# Reading a minibinder's interface with RuvC

The target is the crossover junction endodeoxyribonuclease RuvC from an Omnitrophica bacterium: MRILGVDPGLGITGYGVIEAGAGRFKLLEAGIVKSSSRHTLAQRLTSLYRGIRDVVREYRPTDLILEKLYSHYRHQMTAIAMAHARGVIALTAGEFPRLRLVSYSAKRIKKALTGNGNASKMQVQRTVQGILRLKKLPAPADVSDALALAIAHAYITRANRNREEG

The starting minibinder has 87 residues: DDDDDDDDGDNKEYVTLYQDNKPVLELEIYIDDSDEELDERFIRGKREYRRRMEELEEISDPKERKKEAKKAAKEFVKFIKELQKQQ

This is the structural model for those sequences.
Amino acid sequence: MRILGVDPGLGITGYGVIEAGAGRFKLLEAGIVKSSSRHTLAQRLTSLYRGIRDVVREYRPTDLILEKLYSHYRHQMTAIAMAHARGVIALTAGEFPRLRLVSYSAKRIKKALTGNGNASKMQVQRTVQGILRLKKLPAPADVSDALALAIAHAYITRANRNREEG
Amino acid sequence: DDDDDDDDGDNKEYVTLYQDNKPVLELEIYIDDSDEELDERFIRGKREYRRRMEELEEISDPKERKKEAKKAAKEFVKFIKELQKQQ
């Protein structure tokens, strides 16, 4: 099972590709797509589209994971920029019939990773580091957050399969 | 008034490729939204590099395997730099 986690943002989008198999996660690729504020919205969204599309083309994941959009953003421009980025990522997933777009709340992700739906951002990042046995977290934090989404999905789907089979 | 210097004016990808959950290659790639041909060549090059790394896992001597992996990584970095010069 190959999973793509995406942490969207207009200026910086983080992503991570993992392969979930028998008892272990393989980290294949991680990175960011960074767009310049000097470019038009269309140019920035095109760069984001191409960056994520290329990852999907390369790895052919079955699931693309996003965090659900919060209703309590403190800054409207941040929320608008995130909505633009999320729209492009959803469009990208739509180009690939075998790619399923899946969303989870932050609480569900935190609970799946740490057992605590109210875990701090640092606790989540340290958990990702431990699960993947990384010496260092990938920088910036957007990458670690994207990996958290992918790993959480793997745990959630594994738990669901176990209940149905057992 | 120097905040524009941090932005540099270009779109970029920062890509890390992994083997056995260890970072083996870190790339900075400048993105031009009008250059689909560069995109396709990069995808093909990355796929070839990954295939090469999988082949190297068949080398039984860990020191020789590491040496060949470093060589493959250097060749791929050179390939990326050549691609970016053609813009």
């Amino acid at each position: 099972m190959r999973i793509l986690g995406v942490d969207p943002g207009l200026g910086i989008t983080g992503y991570g590709v993992i392969e979930a198999g028998a008892g272990r996660f393989k980290l294949l690729e991680a990175g960011i797509v960074k767009s310049s504020s000097r470019h038009t919205l269309a140019q920035r969204l095109t760069s984001l589209y191409r960056g994520i599309r290329d990852v999907v083309r390369e790895y052919r994941p079955t699931d693309l994971i996003l965090e659900k959009l919060y209703s309590h953003y403190r800054h409207q421009m941040t929320a608008i920029a995130m909505a633009h980025a999320r729209g492009v990522i959803a469009l990208t997933a739509g180009e690939f019939p075998r790619l399923r777009l899946v969303s989870y709340s932050a609480k569900r992700i935190k609970k799946a990773l740490t057992g605590n739906g109210n875990a701090s951002k640092m606790q989540v990042q340290r958990t990702v580091q431990g699960i993947l046995r990384l010496k260092k977290l990938p920088a910036p934090a957007d990458v670690s957050d994207a990996l958290a989404l992918a790993i959480a999905h793997a745990y959630i789907t594994r738990a669901n399969r176990n209940r149905e089979e057992g | 008034d120097d905040d524009d210097d941090d932005d540099d004016g270009d779109n970029k990808e920062y890509v890390t490729l992994y083997q056995d959950n260890k970072p083996v290659l870190e790339l900075e790639i400048y993105i031009d939204d009008s250059d689909e041909e560069l995109d396709e060549r990069f995808i093909r090059g990355k796929r070839e590099y990954r295939r090469r790394m999988e082949e190297l896992e068949e080398i039984s001597d860990p020191k020789e395997r590491k040496k060949e992996a470093k060589k493959a990584a250097k060749e791929f970095v050179k390939f990326i730099k050549e691609l970016q010069k053609q813009q």

The binder's first strand pairs with the target strand running from Leu28 to Lys34. Its first helix lies against target Arg53, Asp54, Arg57 and Glu58, while loops reach either end of the site. Every structure and binding effect here is computed, not measured. Each candidate modifies the best design so far, the incumbent; substituted residues are always the binder's, and their contact partners the target's.

## The paired strand and the helix beside it

The first candidate is V15I+R50K. Val15 rests on Glu29, while binder Arg50 hydrogen-bonds to Tyr59 and the Leu28 backbone. The resulting binder is predicted to grip far less firmly than the incumbent. No reliable pose emerges. Lysine may be unable to bridge both partners, but the bulkier isoleucine could also be responsible.

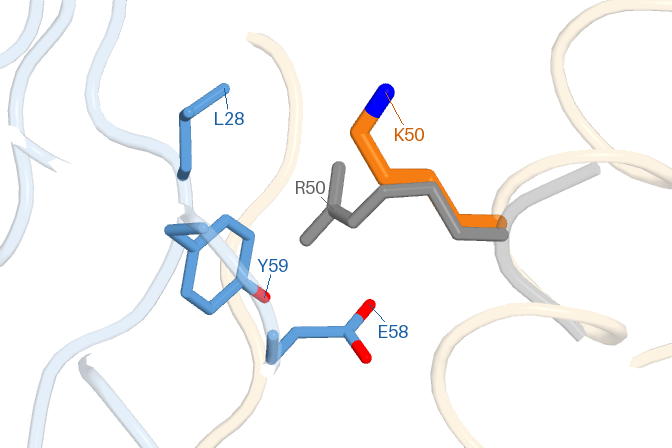
R50K overlaid on the incumbent's pose near target Leu28, Glu58 and Tyr59, with the old side chain gray, the new orange and target residues blue. Each close-up shows one of several predicted models, with close polar atoms joined by dashes; only those that persist from model to model count as bonds in the text.

D4E+R47V changes Asp4, which has no lasting contact, and Arg47, which grazes Arg57 and Glu58. The pair is expected to leave binding far less tight. The complex cannot be placed confidently, and such sparse contacts do not explain why.

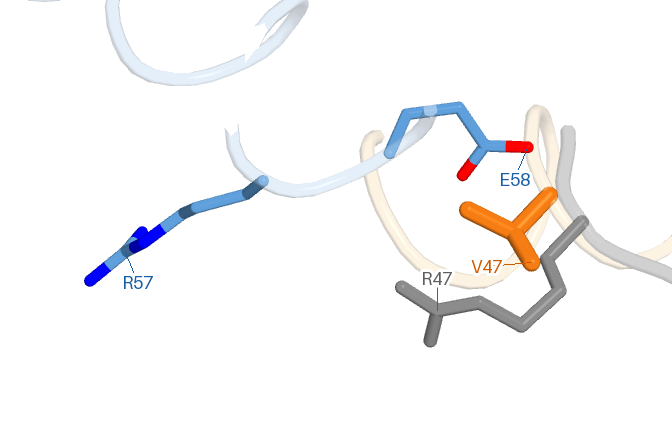
R47V overlaid on the incumbent's pose beside target Arg57 and Glu58.

Y18W+R47Y alters Arg47 along with Tyr18, which lies across Leu27 through Ala30 and pairs with the Leu28 backbone. The modelled interface becomes much weaker. There is no dependable pose to inspect, though tryptophan may be too large for the tyrosine's spot.

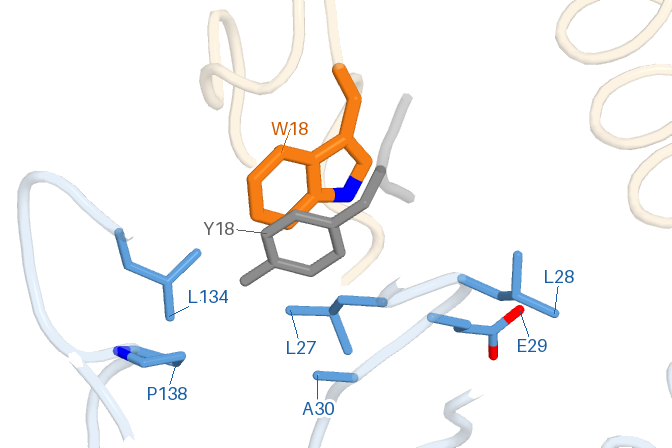
Y18W overlaid on the incumbent's pose near target Leu27 through Ala30.

In T16P+D35K, Thr16 shares a backbone hydrogen bond with Ala30, and Asp35 brushes target Arg50. This variant is predicted to bind far less strongly. Its placement is uncertain. Proline lacks an amide hydrogen and probably disrupts the strand, although the charge reversal may contribute.

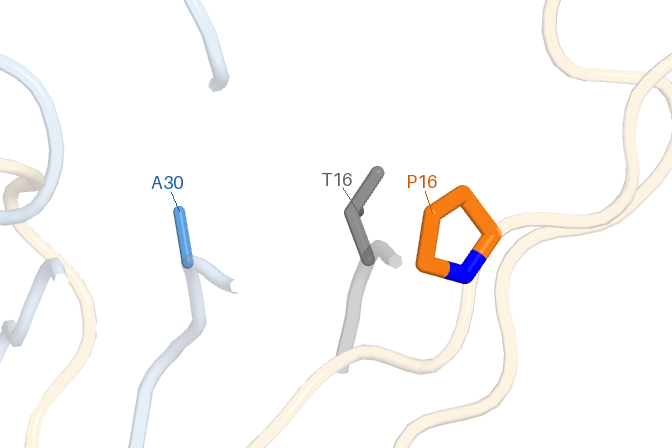
T16P overlaid on the incumbent's pose opposite target Ala30.

E13R replaces a glutamate that only skims Ile32, Val33 and Gly51. It yields a firmer predicted grip and becomes the incumbent. Arg13 settles against Gly51 and forms a salt bridge with Asp54, so the gain plausibly comes from a long, positive side chain reaching an acidic neighbour.

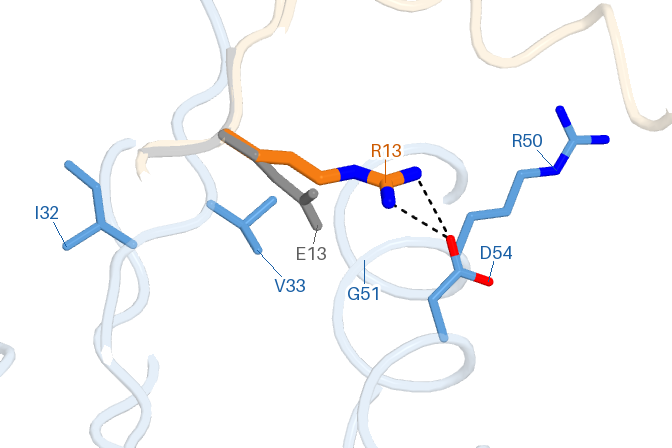
E13R with target Ile32, Val33, Gly51 and Asp54.

Y18S+R47M revisits Tyr18, now resting on Leu27 through Glu29, and the lightly engaged Arg47. Binding is computed to be far less tight, with no trustworthy pose. Both larger and smaller replacements hint that tyrosine fits particularly well, but each comes with a change at binder position 47.

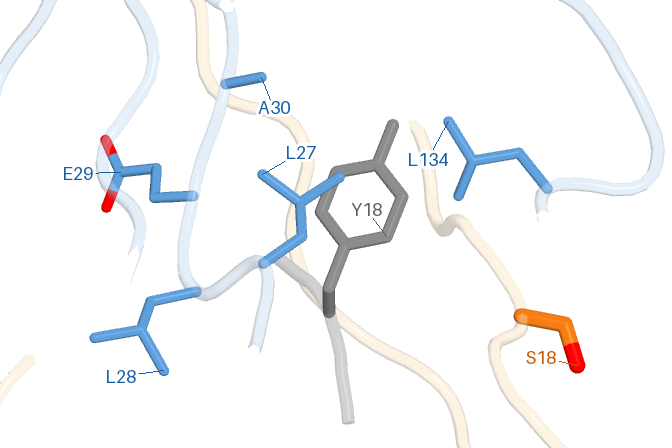
Y18S overlaid on the incumbent's pose near target Leu27 through Ala30.

Y14W+N21F changes Tyr14, which pairs with Ile32 and leans on Ile32 and Lys34, and Asn21, which hydrogen-bonds to the backbones of Phe25, Leu27 and Leu132. The predicted interface becomes far weaker, and its geometry is unresolved. Phenylalanine cannot reproduce asparagine's side-chain hydrogen bonds, a likely cost, though tryptophan's share is unknown.

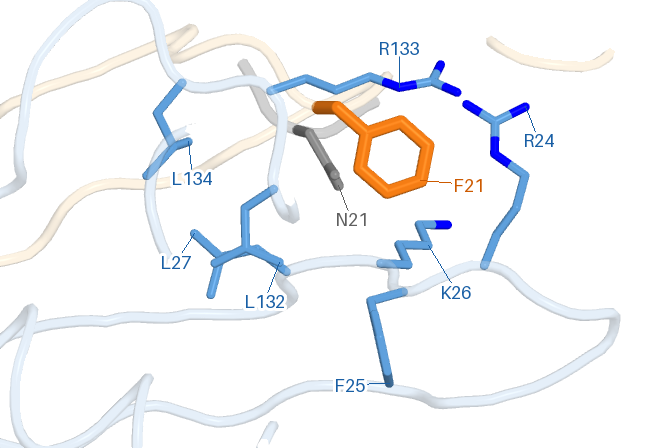
N21F near target Phe25, Leu27 and Leu132.

Y14Q+R47V replaces that same Tyr14, together with Arg47 at the edge of Arg57 and Glu58. The variant is predicted to bind more strongly, and both substitutions carry forward. Gln14 keeps the backbone bond and packing with Ile32, Val47 meets Glu58, and binder Lys12 now rests on Lys34. Binder Arg50 loses its original hydrogen bonds, so these appear dispensable. R47V also appears in the much poorer D4E+R47V, a reminder that a pair's outcome cannot be assigned to either member.

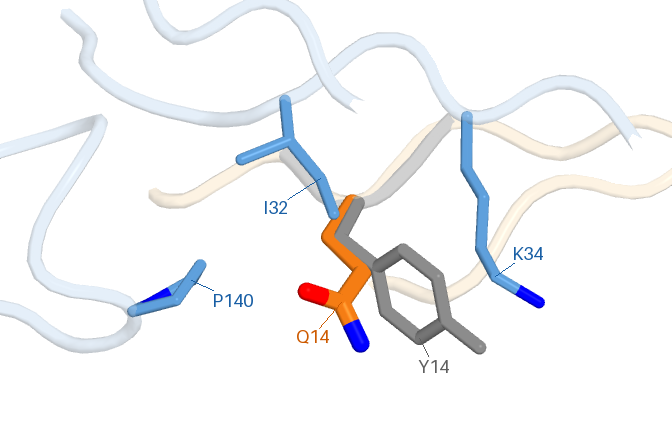
Y14Q with target Ile32, Lys34 and Pro140.

R13M+L17R changes Arg13, bridged to Asp54, and Leu17, which touches Glu29. This yields a binder expected to grip far less firmly. Met13 nestles against target Tyr15, Val33 and Gly51, and Arg17 bridges to Glu29 and Glu58. However, the Asp54 bridge disappears, as does the one between binder Lys46 and Glu29. Arg17 may largely compete for an acid that already has a partner.

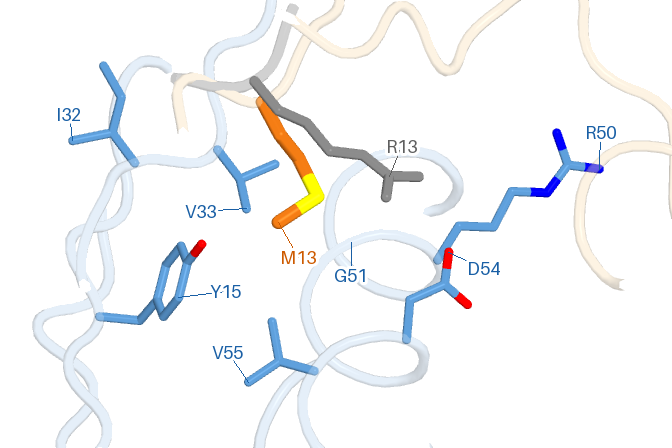
R13M with target Tyr15, Val33, Gly51 and Asp54.

## The flanking loops and the central contacts

V15A+N21D alters Val15, against Glu29, and Asn21, with its bonds to the target backbone. The pair leaves predicted binding less tight. Ala15 still touches Glu29, but Asp21 trades those bonds for salt bridges with Arg24 and Arg133, and binder Arg13 loses Asp54. Like phenylalanine, aspartate lacks a side-chain hydrogen-bond donor, which suggests that the amide matters.

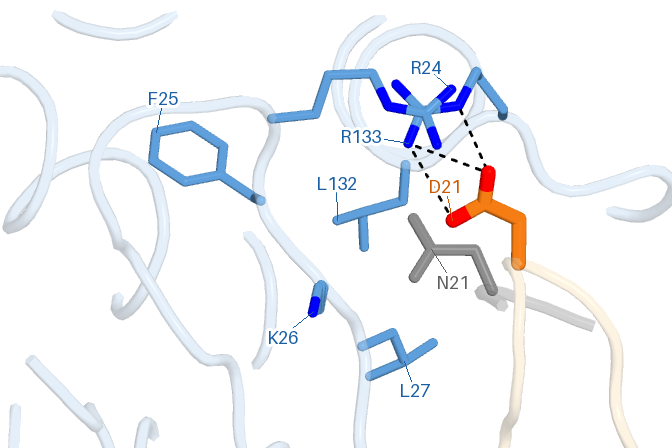
N21D with target Arg24, Phe25, Leu27, Leu132 and Arg133.

G9V+D33G replaces Gly9, whose backbone bonds to Ser36, and Asp33, which hydrogen-bonds to target Ser47 and Arg50. The computed interface becomes weaker. Val9 reaches Arg38 and His39, but Gly33 holds no stable contact, and the salt bridges from binder Arg13 to Asp54 and binder Glu36 to target Arg50 vanish. Glycine may loosen the loop leading into the helix, though valine's effect is not isolated.

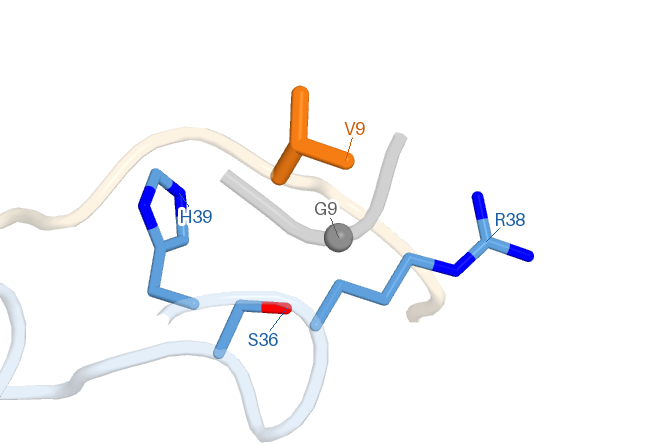
G9V with target Ser36, Arg38 and His39.

T16I+I43F changes Thr16, paired with Ala30, and Ile43, which sits on Asp54. This variant is expected to bind more strongly and takes over as incumbent. Ile16 preserves the backbone bond, while Phe43 spreads over Asp54, Arg57 and Glu58. Isoleucine suits a strand, unlike proline, and the ring probably covers the carbon portions of those charged side chains. Either could supply the gain.

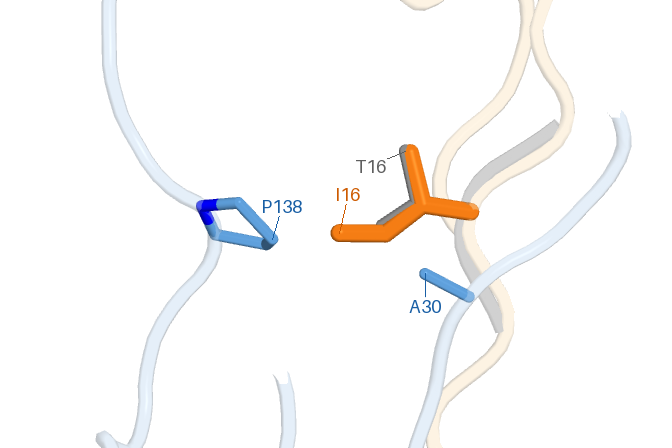
T16I with target Ala30 and Pro138.

## Around target Ser36 and Arg50

In D5E+G9D, Asp5 lightly touches Lys34 and Ser36, and Gly9 bonds to Ser36. Predicted binding remains about as tight, so the incumbent stays. Glu5 has no persistent partner, while the Asp9 backbone bonds to Ser36 and Arg38. Reliance on backbone contacts may explain the tolerance.

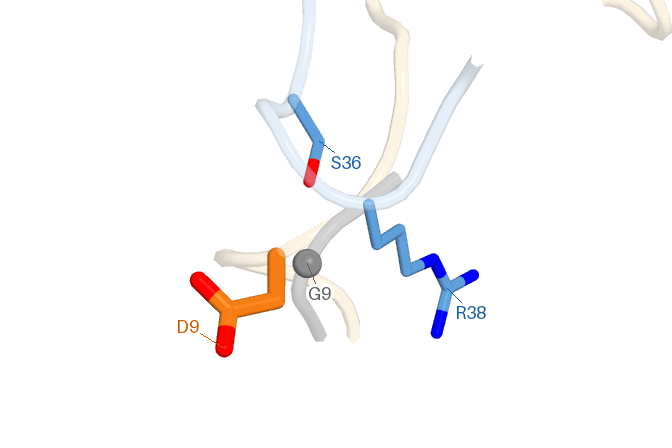
G9D with target Ser36 and Arg38.

I29L+S34G changes Ile29, on the second strand without a steady target contact, and Ser34, which grazes target Arg50. The modelled interface is neither clearly stronger nor weaker, and neither substitution is kept. Both positions remain peripheral, which probably explains the result.

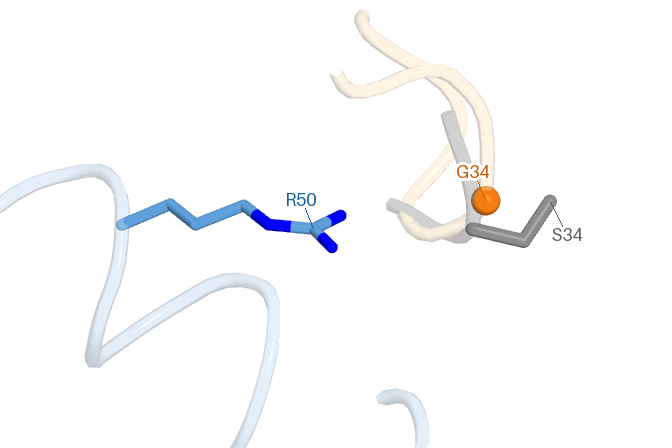
S34G beside target Arg50.

K12L+D33E replaces Lys12, which pairs with and rests on Lys34, and Asp33, now against target Gln43, Ser47 and Arg50. The variant is predicted to bind about as strongly and is not adopted. Both new residues retain those contacts, and Glu33 adds Thr46, apparently to little effect.

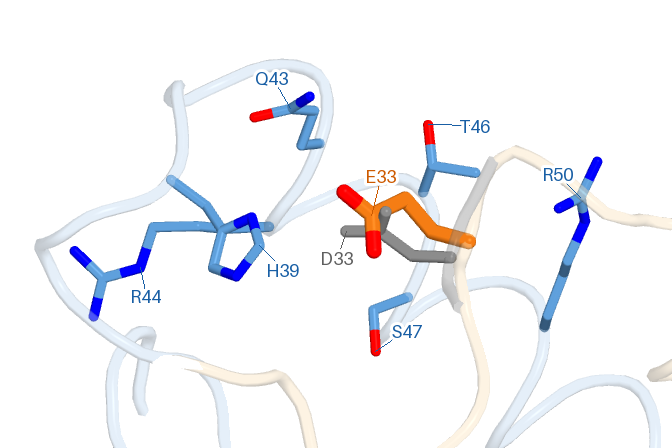
D33E with target Gln43, Thr46, Ser47 and Arg50.

## The interface as a whole

The best design carries E13R+Y14Q+T16I+I43F+R47V. It has a confidently modelled interface and is predicted to bind far better than the start: DDDDDDDDGDNKRQVILYQDNKPVLELEIYIDDSDEELDERFFRGKVEYRRRMEELEEISDPKERKKEAKKAAKEFVKFIKELQKQQ

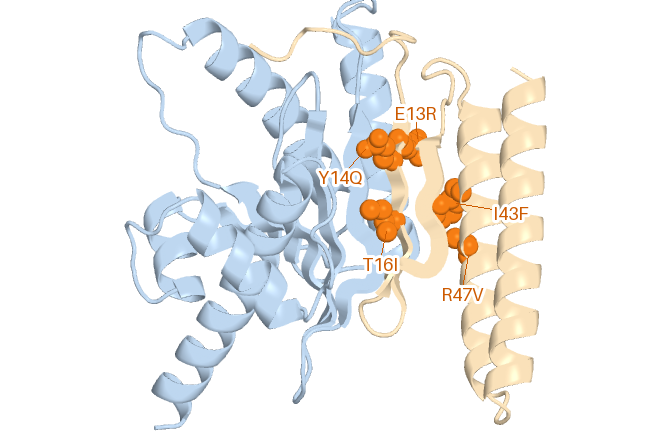
The final complex, with the target pale blue, the binder pale orange and side chains that differ from the start as orange spheres.

The predictions favor an intact strand whose positions 12, 14, 16 and 18 pair with target Lys34, Ile32, Ala30 and Leu28. Position 12 accepts lysine or leucine, while the best design has glutamine at 14, a beta-branched residue at 16 and tyrosine at 18. The clearest preference, and the only one tested alone, is arginine at 13, facing target Asp54.

Beyond the strand, they favor asparagine at binder position 21 for bonding to the target backbone, an acidic residue at 33, and nonpolar Phe43 and Val47 against the target helix. Salt bridges surround this patch, linking binder Glu36, Asp39 and Glu40 to target arginines, and binder Lys46 and Arg50 to target glutamates.

They disfavor proline in the paired strand, resizing Tyr18, removing Asn21's amide, glycine at 33, and gaining new salt bridges at the expense of existing polar contacts. Each of these cautions is inferred from paired substitutions.